User: The target is the addiction module toxin RelE, from the DPANN group.

Target sequence: MEYKIRFTPFFEKQLKKLKRKDKNLFDRLTKKLKEIRQNPEHYKPLRNVLKGNRRAHLDPFIIIFDVKEDLIAVHYVKNHDKSY

Starting minibinder: MSEEEIREELKELISDLKEVISDMIQYVGNGVENLQDSVEEGDSLASIEELATEIATMTNQFIESAADIIEQIIELAKQ

Predicted complex (target, then binder):
Amino acid sequence: MEYKIRFTPFFEKQLKKLKRKDKNLFDRLTKKLKEIRQNPEHYKPLRNVLKGNRRAHLDPFIIIFDVKEDLIAVHYVKNHDKSY
Amino acid sequence: MSEEEIREELKELISDLKEVISDMIQYVGNGVENLQDSVEEGDSLASIEELATEIATMTNQFIESAADIIEQIIELAKQ
């Protein structure tokens, strides 16, 4: 199955800021997004916190997204811990 | 289920609840900054509406997650 990936407006703003502030981490994130697109169901759905959404790890980030049919929606990233 | 097992599950649910609240605060805080940037950068009103709608949708999901966890705590405490 070929998946389509969509970025929410929120995530687009985060990407824009990241590209300006840390190009290396931006490049790593975009590479990870390609990995997610290839096999989004590798990442197990959350049970309680944002039920149905999935997490992918890219230190220092956790990427929050969901999969509905063939569409992946990337909602936002958060830091793995506020303090690292 | 023993009382000890119930208490351990309650601890996990409370930890999940703390995570939801922490994540929601961080998300909404960043959302307000994104809205401010959008307005200051002269983004279209349609674009601003789309961003605000997404923030509202996601905030509602955080609230629903918190409410669901609280309901689980209630049901477990009735054991």
């Amino acid at each position: 199955m070929e998946y389509k990936i969509r970025f929410t407006p929120f995530f687009e703003k985060q990407l824009k800021k990241l590209k300006r502030k840390d190009k290396n981490l931006f490049d790593r994130l975009t590479k990870k997004l390609k990995e997610i697109r290839q096999n989004p169901e590798h990442y197990k759905p959350l049970r309680n916190v944002l039920k149905g959404n999935r997490r992918a790890h890219l230190d220092p980030f956790i990427i929050i997204f969901d999969v509905k049919e063939d569409l992946i929606a990337v909602h936002y990233v958060k830091n793995h811990d506020k303090s690292y | 289920m023993s009382e000890e097992e119930i208490r351990e599950e309650l601890k996990e649910l409370i930890s999940d609840l703390k995570e939801v609240i922490s994540d929601m605060i961080q998300y909404v805080g960043n959302g307000v900054e994104n809205l401010q940037d959008s307005v200051e950068e002269g983004d279209s009103l349609a674009s601003i509406e789309e961003l605000a709608t997404e923030i509202a949708t996601m905030t509602n999901q955080f609230i629903e997650s918190a409410a669901d966890i609280i309901e689980q705590i209630i049901e477990l405490a009735k054991q």

Reply: All structures and outcomes here are a model's predictions, plausible but untested by experiment.

User: Binder V20 rests against target V49. Imagine a candidate differing from the start only by V20->A. How does its affinity compare?

Reply: Its predicted affinity is higher, so it becomes the reference, the design that later mutations build on. A20 still touches target V49, and binder E12 gains a salt bridge to target R47. The smaller side chain may let the first helix settle more comfortably.

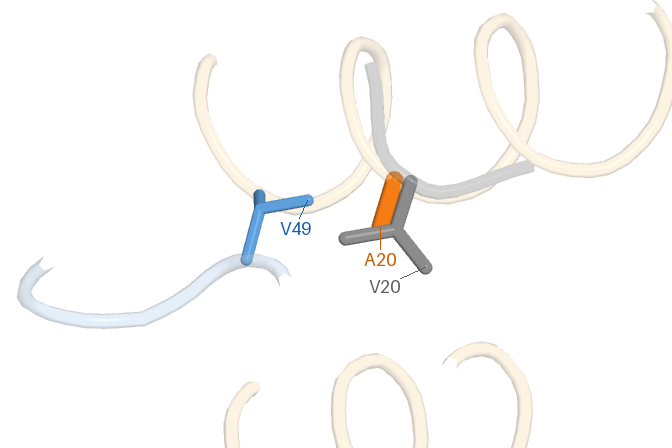
V20->A beside target V49, with the old side chain gray, the new one orange and target residues blue. In every panel, a dashed line is a polar contact in that particular model; only those that persist from model to model count as bonds in the text.

User: Binder D16 touches and hydrogen-bonds to target N48. If we make D16->M, do we lose affinity?

Reply: Yes, predicted affinity falls, and the reference stays. Methionine touches target N48 without the hydrogen bond, and binder E19 loses its salt bridge to target R55. Nonpolar contact seems a poor substitute here.

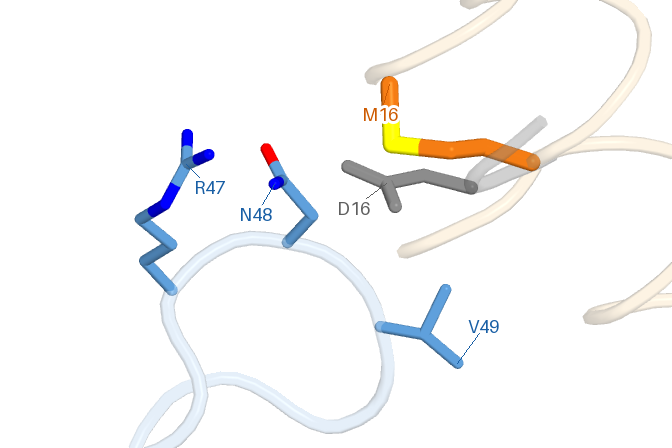
D16->M with target R47, N48 and V49.

User: In the second helix, binder F62 lies against target L50 and Y76. Does F62->I render the binder less effective?

Reply: Yes, it is predicted to bind less well, so F62 stays. Isoleucine meets target L50 but not Y76, suggesting that spanning both takes the ring's reach.

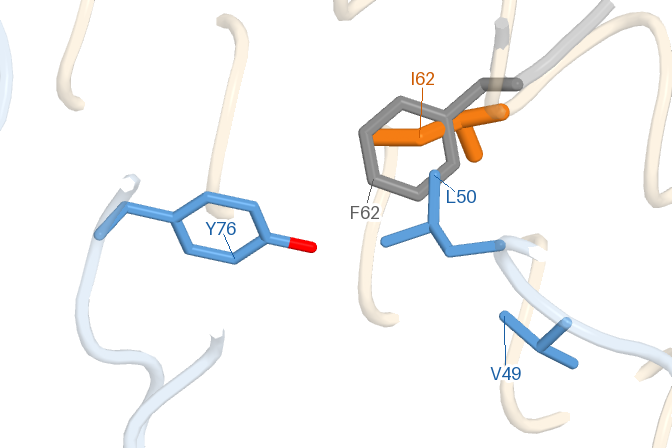
F62->I with target V49, L50 and Y76.

User: Binder N34 touches target K13 and hydrogen-bonds to K17. Summarise the binding consequence of N34->L.

Reply: Binding is predicted to improve, making this the reference. Leucine gives up the hydrogen bond, keeps target K13 and reaches F10. Covering that aromatic ring probably outweighs the lost polar contact.

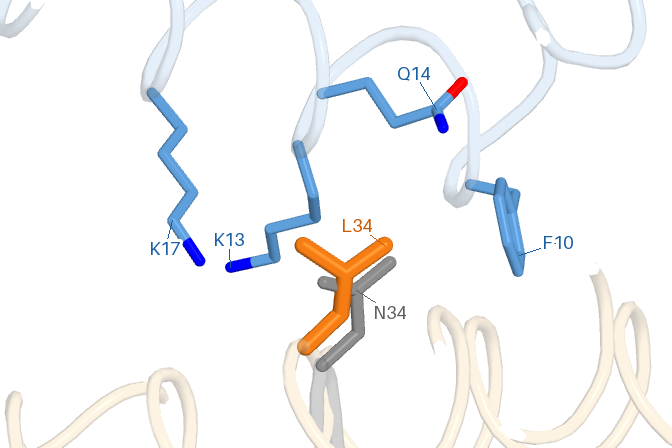
N34->L with target F10, K13, Q14 and K17.

User: Binder I21 grazes target Y84, which binder S22 also contacts. Binder Y27 meets target F10 and Y76, and the binder's loop residue D43 pairs with target K13. How would I21->L/S22->T/Y27->W/D43->E compare?

Reply: Predicted affinity is far lower, so the reference holds. W27 and E43 keep the old partners, but positions 21 and 22 loosen from target Y84, and binder F62 loses target Y76. Tryptophan may crowd the aromatic patch, though no mutation is isolated.

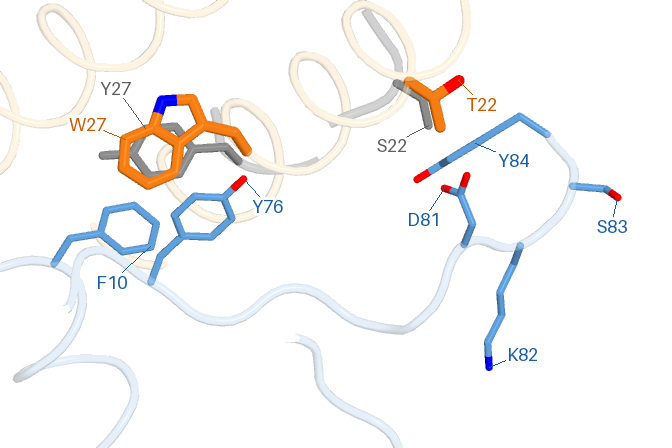
Y27->W and S22->T with target F10, Y76 and Y84.

User: Binder N30 only brushes target F10 and Q14. Do we lose affinity with N30->K?

Reply: No, predicted affinity is about the same, and the reference is unchanged. Lysine lies against target F10, presumably through its hydrocarbon stem, without evident benefit.

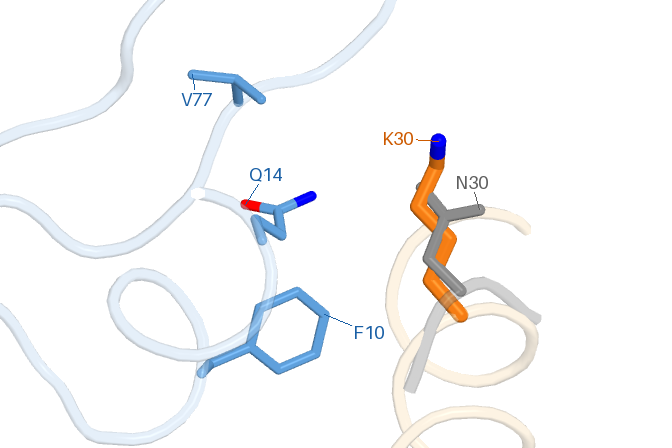
N30->K with target F10, Q14 and V77.

User: Binder D16 pairs with target R47, binder D16 and Q72 hydrogen-bond to target N48, and binder S65 bonds to the target backbone at N48 and L50. Binder I14 has no stable contact. Does I14->Y/D16->M/S65->A/Q72->E make binding less effective?

Reply: Yes, in the model, and the candidate is dropped. M16 only rests on target R47 and N48, A65 skims that loop, and Y14 and E72 find no lasting partner. Losing the polar network is the likely cost, consistent with D16->M alone.

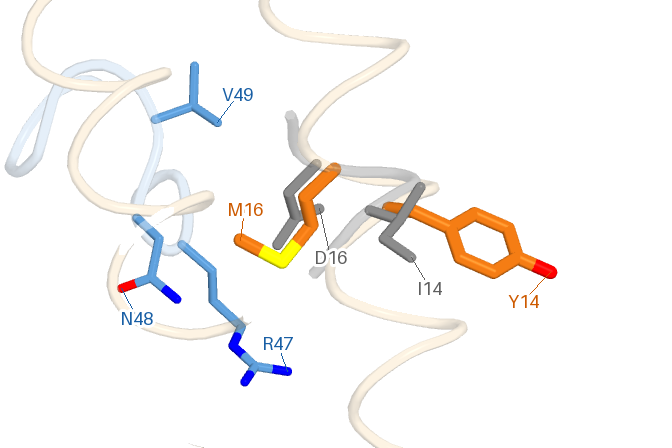
D16->M and I14->Y with target R47, N48 and V49.

User: Binder S38 and E41 graze target K13 and R20 respectively, binder E50 touches target P9, and binder F62 spans target L50 and Y76. What does S38->L/E41->M/E50->N/F62->N do to binding?

Reply: Predicted binding drops sharply, so the reference stands. L38 settles against target K13, but M41 disengages, N50 hardly reaches target P9, and N62 keeps only target L50. Losing the ring plausibly contributes, as with F62->I, though binder D43 also loses its salt bridge to target K13.

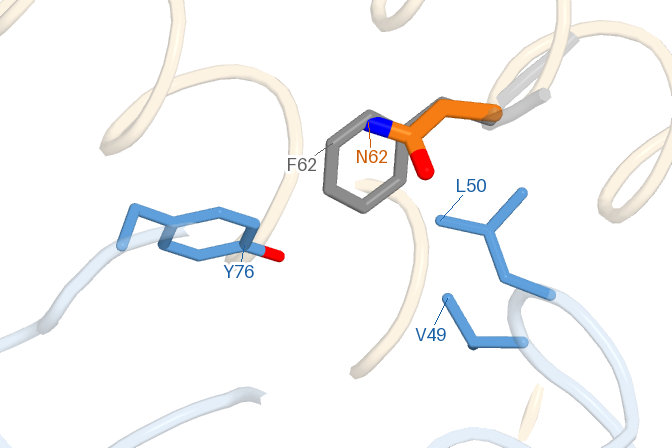
F62->N with target V49, L50 and Y76.

User: Binder Y27 contacts target F10 and Y76. Imagine changing only Y27->L. How does affinity compare?

Reply: It is predicted to be far lower, so Y27 stays. Leucine keeps target Y76 but misses F10, and binder M58 loses target L50 and H75. Tyrosine appears to tie this patch together.

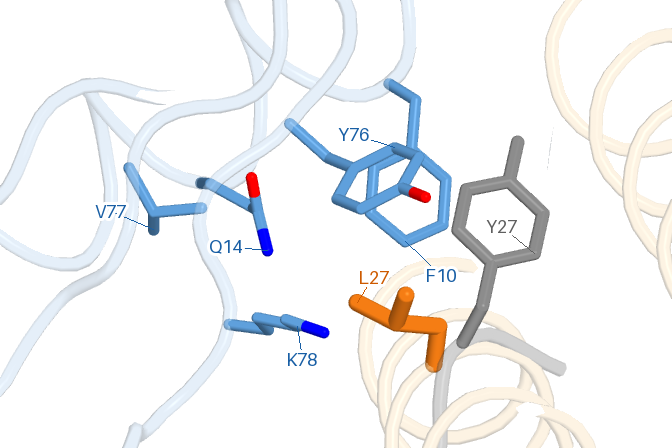
Y27->L with target F10, Y76 and their neighbours.

User: Binder M58 touches target L50 and H75, binder N30 brushes target F10 and Q14, and binder L45 and E71 lack stable contacts. If we make N30->K/L45->I/M58->F/E71->K, do we lose affinity?

Reply: No, the prediction is a gain, and this becomes the reference. F58 contacts target L50, H75 and Y76, K30 meets target F10, and binder Q61 gains a hydrogen bond to target N53. I45 and K71 remain unengaged. Since N30->K alone changes little, the new ring is a plausible cause, but it is not tested separately.

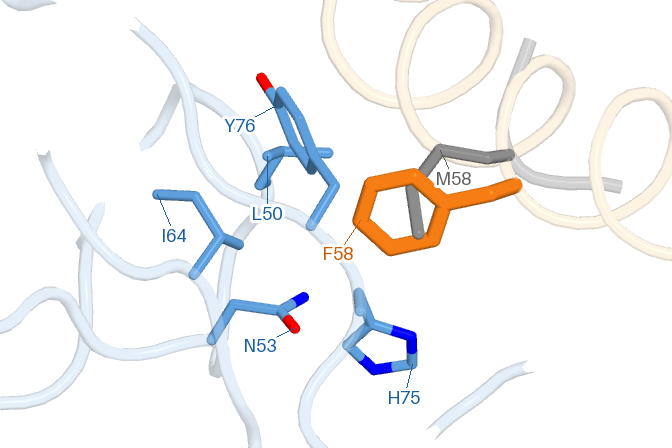
M58->F with target L50, N53, I64, H75 and Y76.

User: Binder I69 sits against target N48. Does I69->H render the binder less effective?

Reply: Yes, modelled binding weakens, so I69 is kept. Histidine still touches target N48, but binder S65 loses its bond to that residue's backbone, and binder E19 loses target R55. The ring may disturb the fit around the loop.

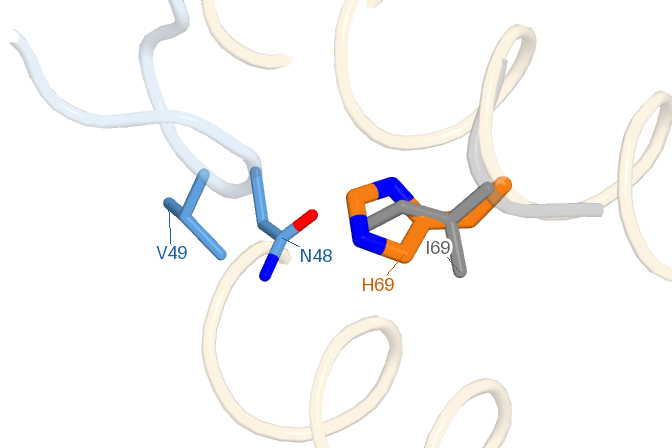
I69->H with target N48 and V49.

User: Binder E19 touches target V49 and pairs with R55, binder E54 meets target T8 and P9, and binder I69 and Q72 engage target N48. Summarise the effect of E19->M/E54->L/I69->L/Q72->T.

Reply: Computed binding is greatly reduced, and the reference remains. L54 shifts to target F10 and L69 keeps target N48, while M19 and T72 lose their hold. The missing salt bridge and Q72 hydrogen bond may contribute, but the effects cannot be separated.

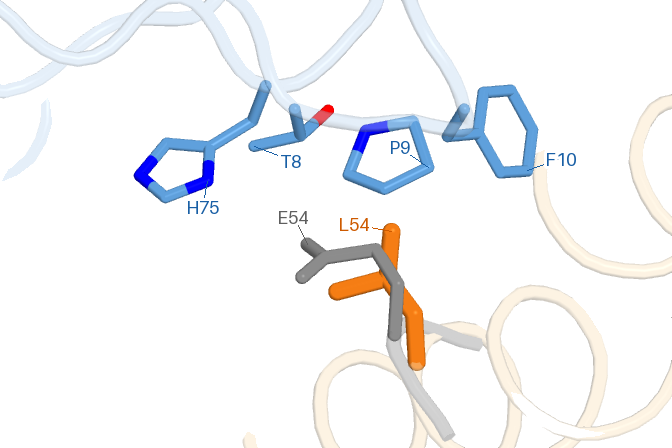
E54->L with target T8, P9, F10 and H75.

User: Binder Y27 and F62 together cover target F10, L50 and Y76, while binder L51 and E54 cover target T8, P9, F10 and K13. How would Y27->V/L51->E/E54->V/F62->H compare with the reference?

Reply: Predicted affinity is far lower, and nothing carries forward. The model finds no reliable binding arrangement, so the new contacts are unknown. Shrinking Y27 and putting charge or polarity into hydrophobic sites probably undermines the interface.

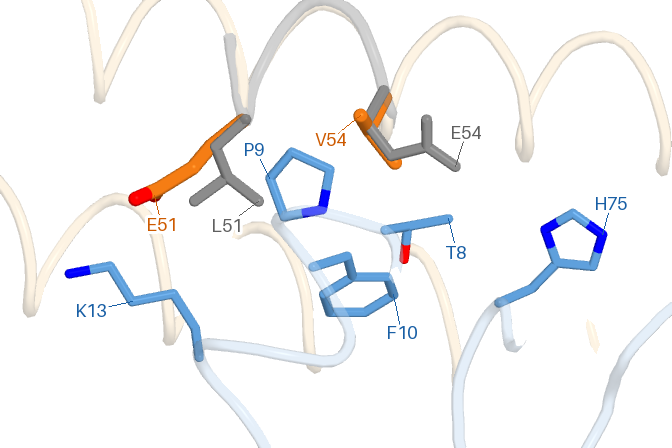
E54->V and L51->E with target T8, P9, F10 and K13.

User: Binder E19 contacts target V49 and forms a salt bridge with R55. Does E19->V cost affinity?

Reply: No, predicted affinity is roughly kept, and the reference retains E19. Valine touches target V49 without the salt bridge, suggesting that the charge is dispensable when that packing survives.

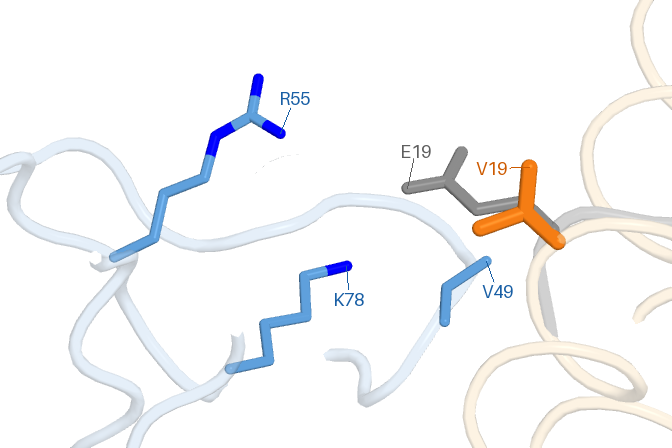
E19->V with target V49, R55 and K78.

User: Binder K30 touches target F10, and binder F58 covers target L50, H75 and Y76. Binder Q61 hydrogen-bonds to target N53, and binder S65 to the target's N48 and L50 backbone. Is K30->D/F58->Q/Q61->L/S65->D less effective at binding?

Reply: Yes, according to the prediction, so it is set aside. D30 pairs with target K82, but Q58 and L61 merely graze target L50, and D65 rests on target V49. New salt bridges apparently cannot repay the lost ring and hydrogen bonds.

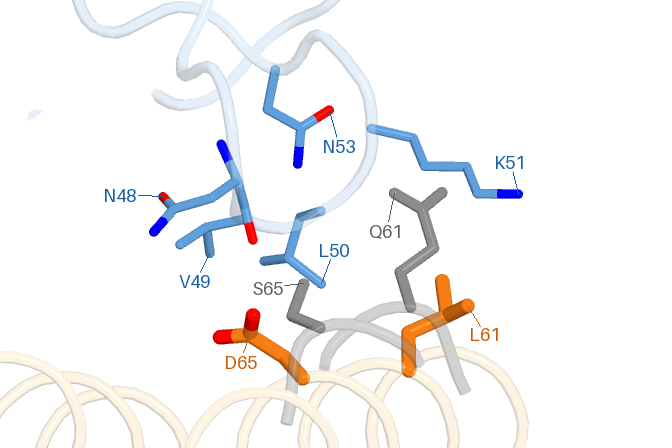
S65->D and Q61->L with target N48, V49, L50 and N53.

User: Binder K30 and F58 have those same contacts, while binder A56 and A67 have no consistent ones. What follows from K30->E/A56->V/F58->K/A67->G?

Reply: Reduced binding is predicted, leaving the reference in place. E30 keeps target F10 and hydrogen-bonds to Q14. K58 keeps target L50 and bonds to H75, but misses Y76. Burying a charge may be costly, and glycine may destabilise the helix.

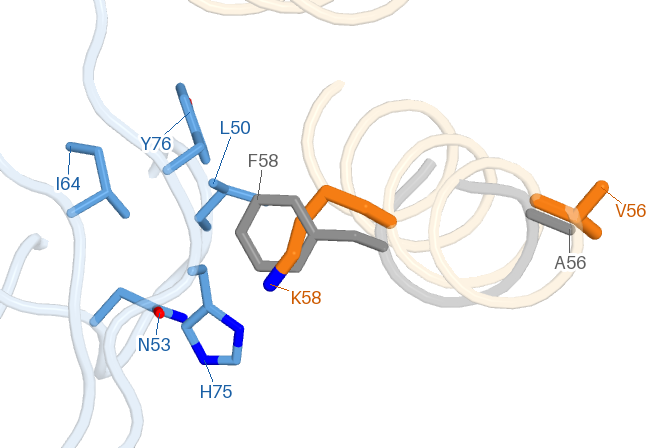
F58->K and A56->V with target L50, H75 and Y76.

User: Binder S22 and G31 skim target Y84 and F10 respectively, binder Y27 meets target F10 and Y76, and binder I69 touches target N48. Imagine S22->G/Y27->F/G31->M/I69->M. How does affinity compare?

Reply: It is predicted to be far lower, and the reference stays. No dependable complex emerges, so contacts cannot explain the drop. Methionine might crowd target F10 where glycine leaves room, but that is conjecture.

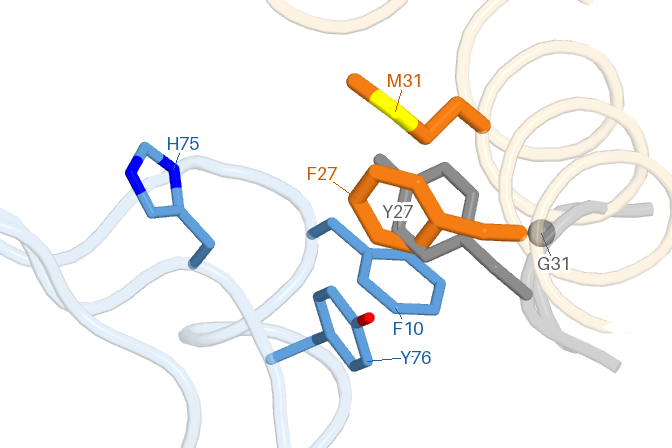
Y27->F and G31->M with target F10, H75 and Y76.

User: Which design is best overall, and what does this target want?

Reply: The best carries V20->A/N30->K/N34->L/L45->I/M58->F/E71->K. It is predicted to bind far better than the start, with a confidently modelled interface.

Final sequence: MSEEEIREELKELISDLKEAISDMIQYVGKGVELLQDSVEEGDSIASIEELATEIATFTNQFIESAADIIKQIIELAKQ

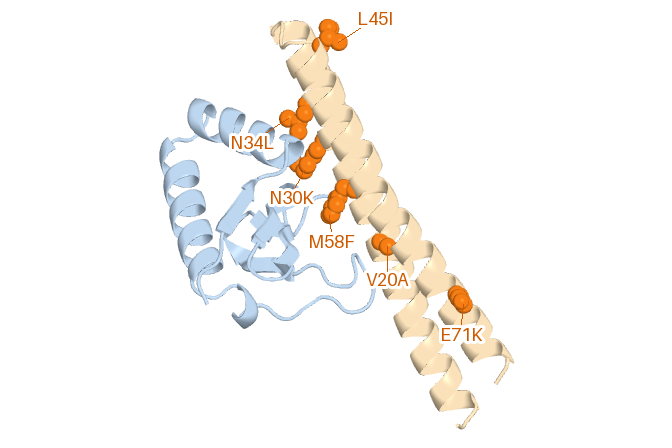
The final complex, with the target pale blue, the binder pale orange and side chains that differ from the start as orange spheres.

The predictions favor aromatic binder residues Y27, F58 and F62 over the target patch of F10, L50, H75 and Y76, with single mutations supporting Y27 and F62. They also favor leucine at binder position 34, joining binder L51 and I55 around target F10, and a small alanine at position 20 against target V49.

At the target's N48 to L50 loop, they favor keeping the hydrogen bonds from binder D16, S65 and Q72, with I69 alongside, although S65 and Q72 are only changed in groups. Binder positions 19 and 30 look more forgiving. They disfavor trading the central rings for smaller or polar side chains, placing histidine at binder position 69, and stripping the loop of its polar partners.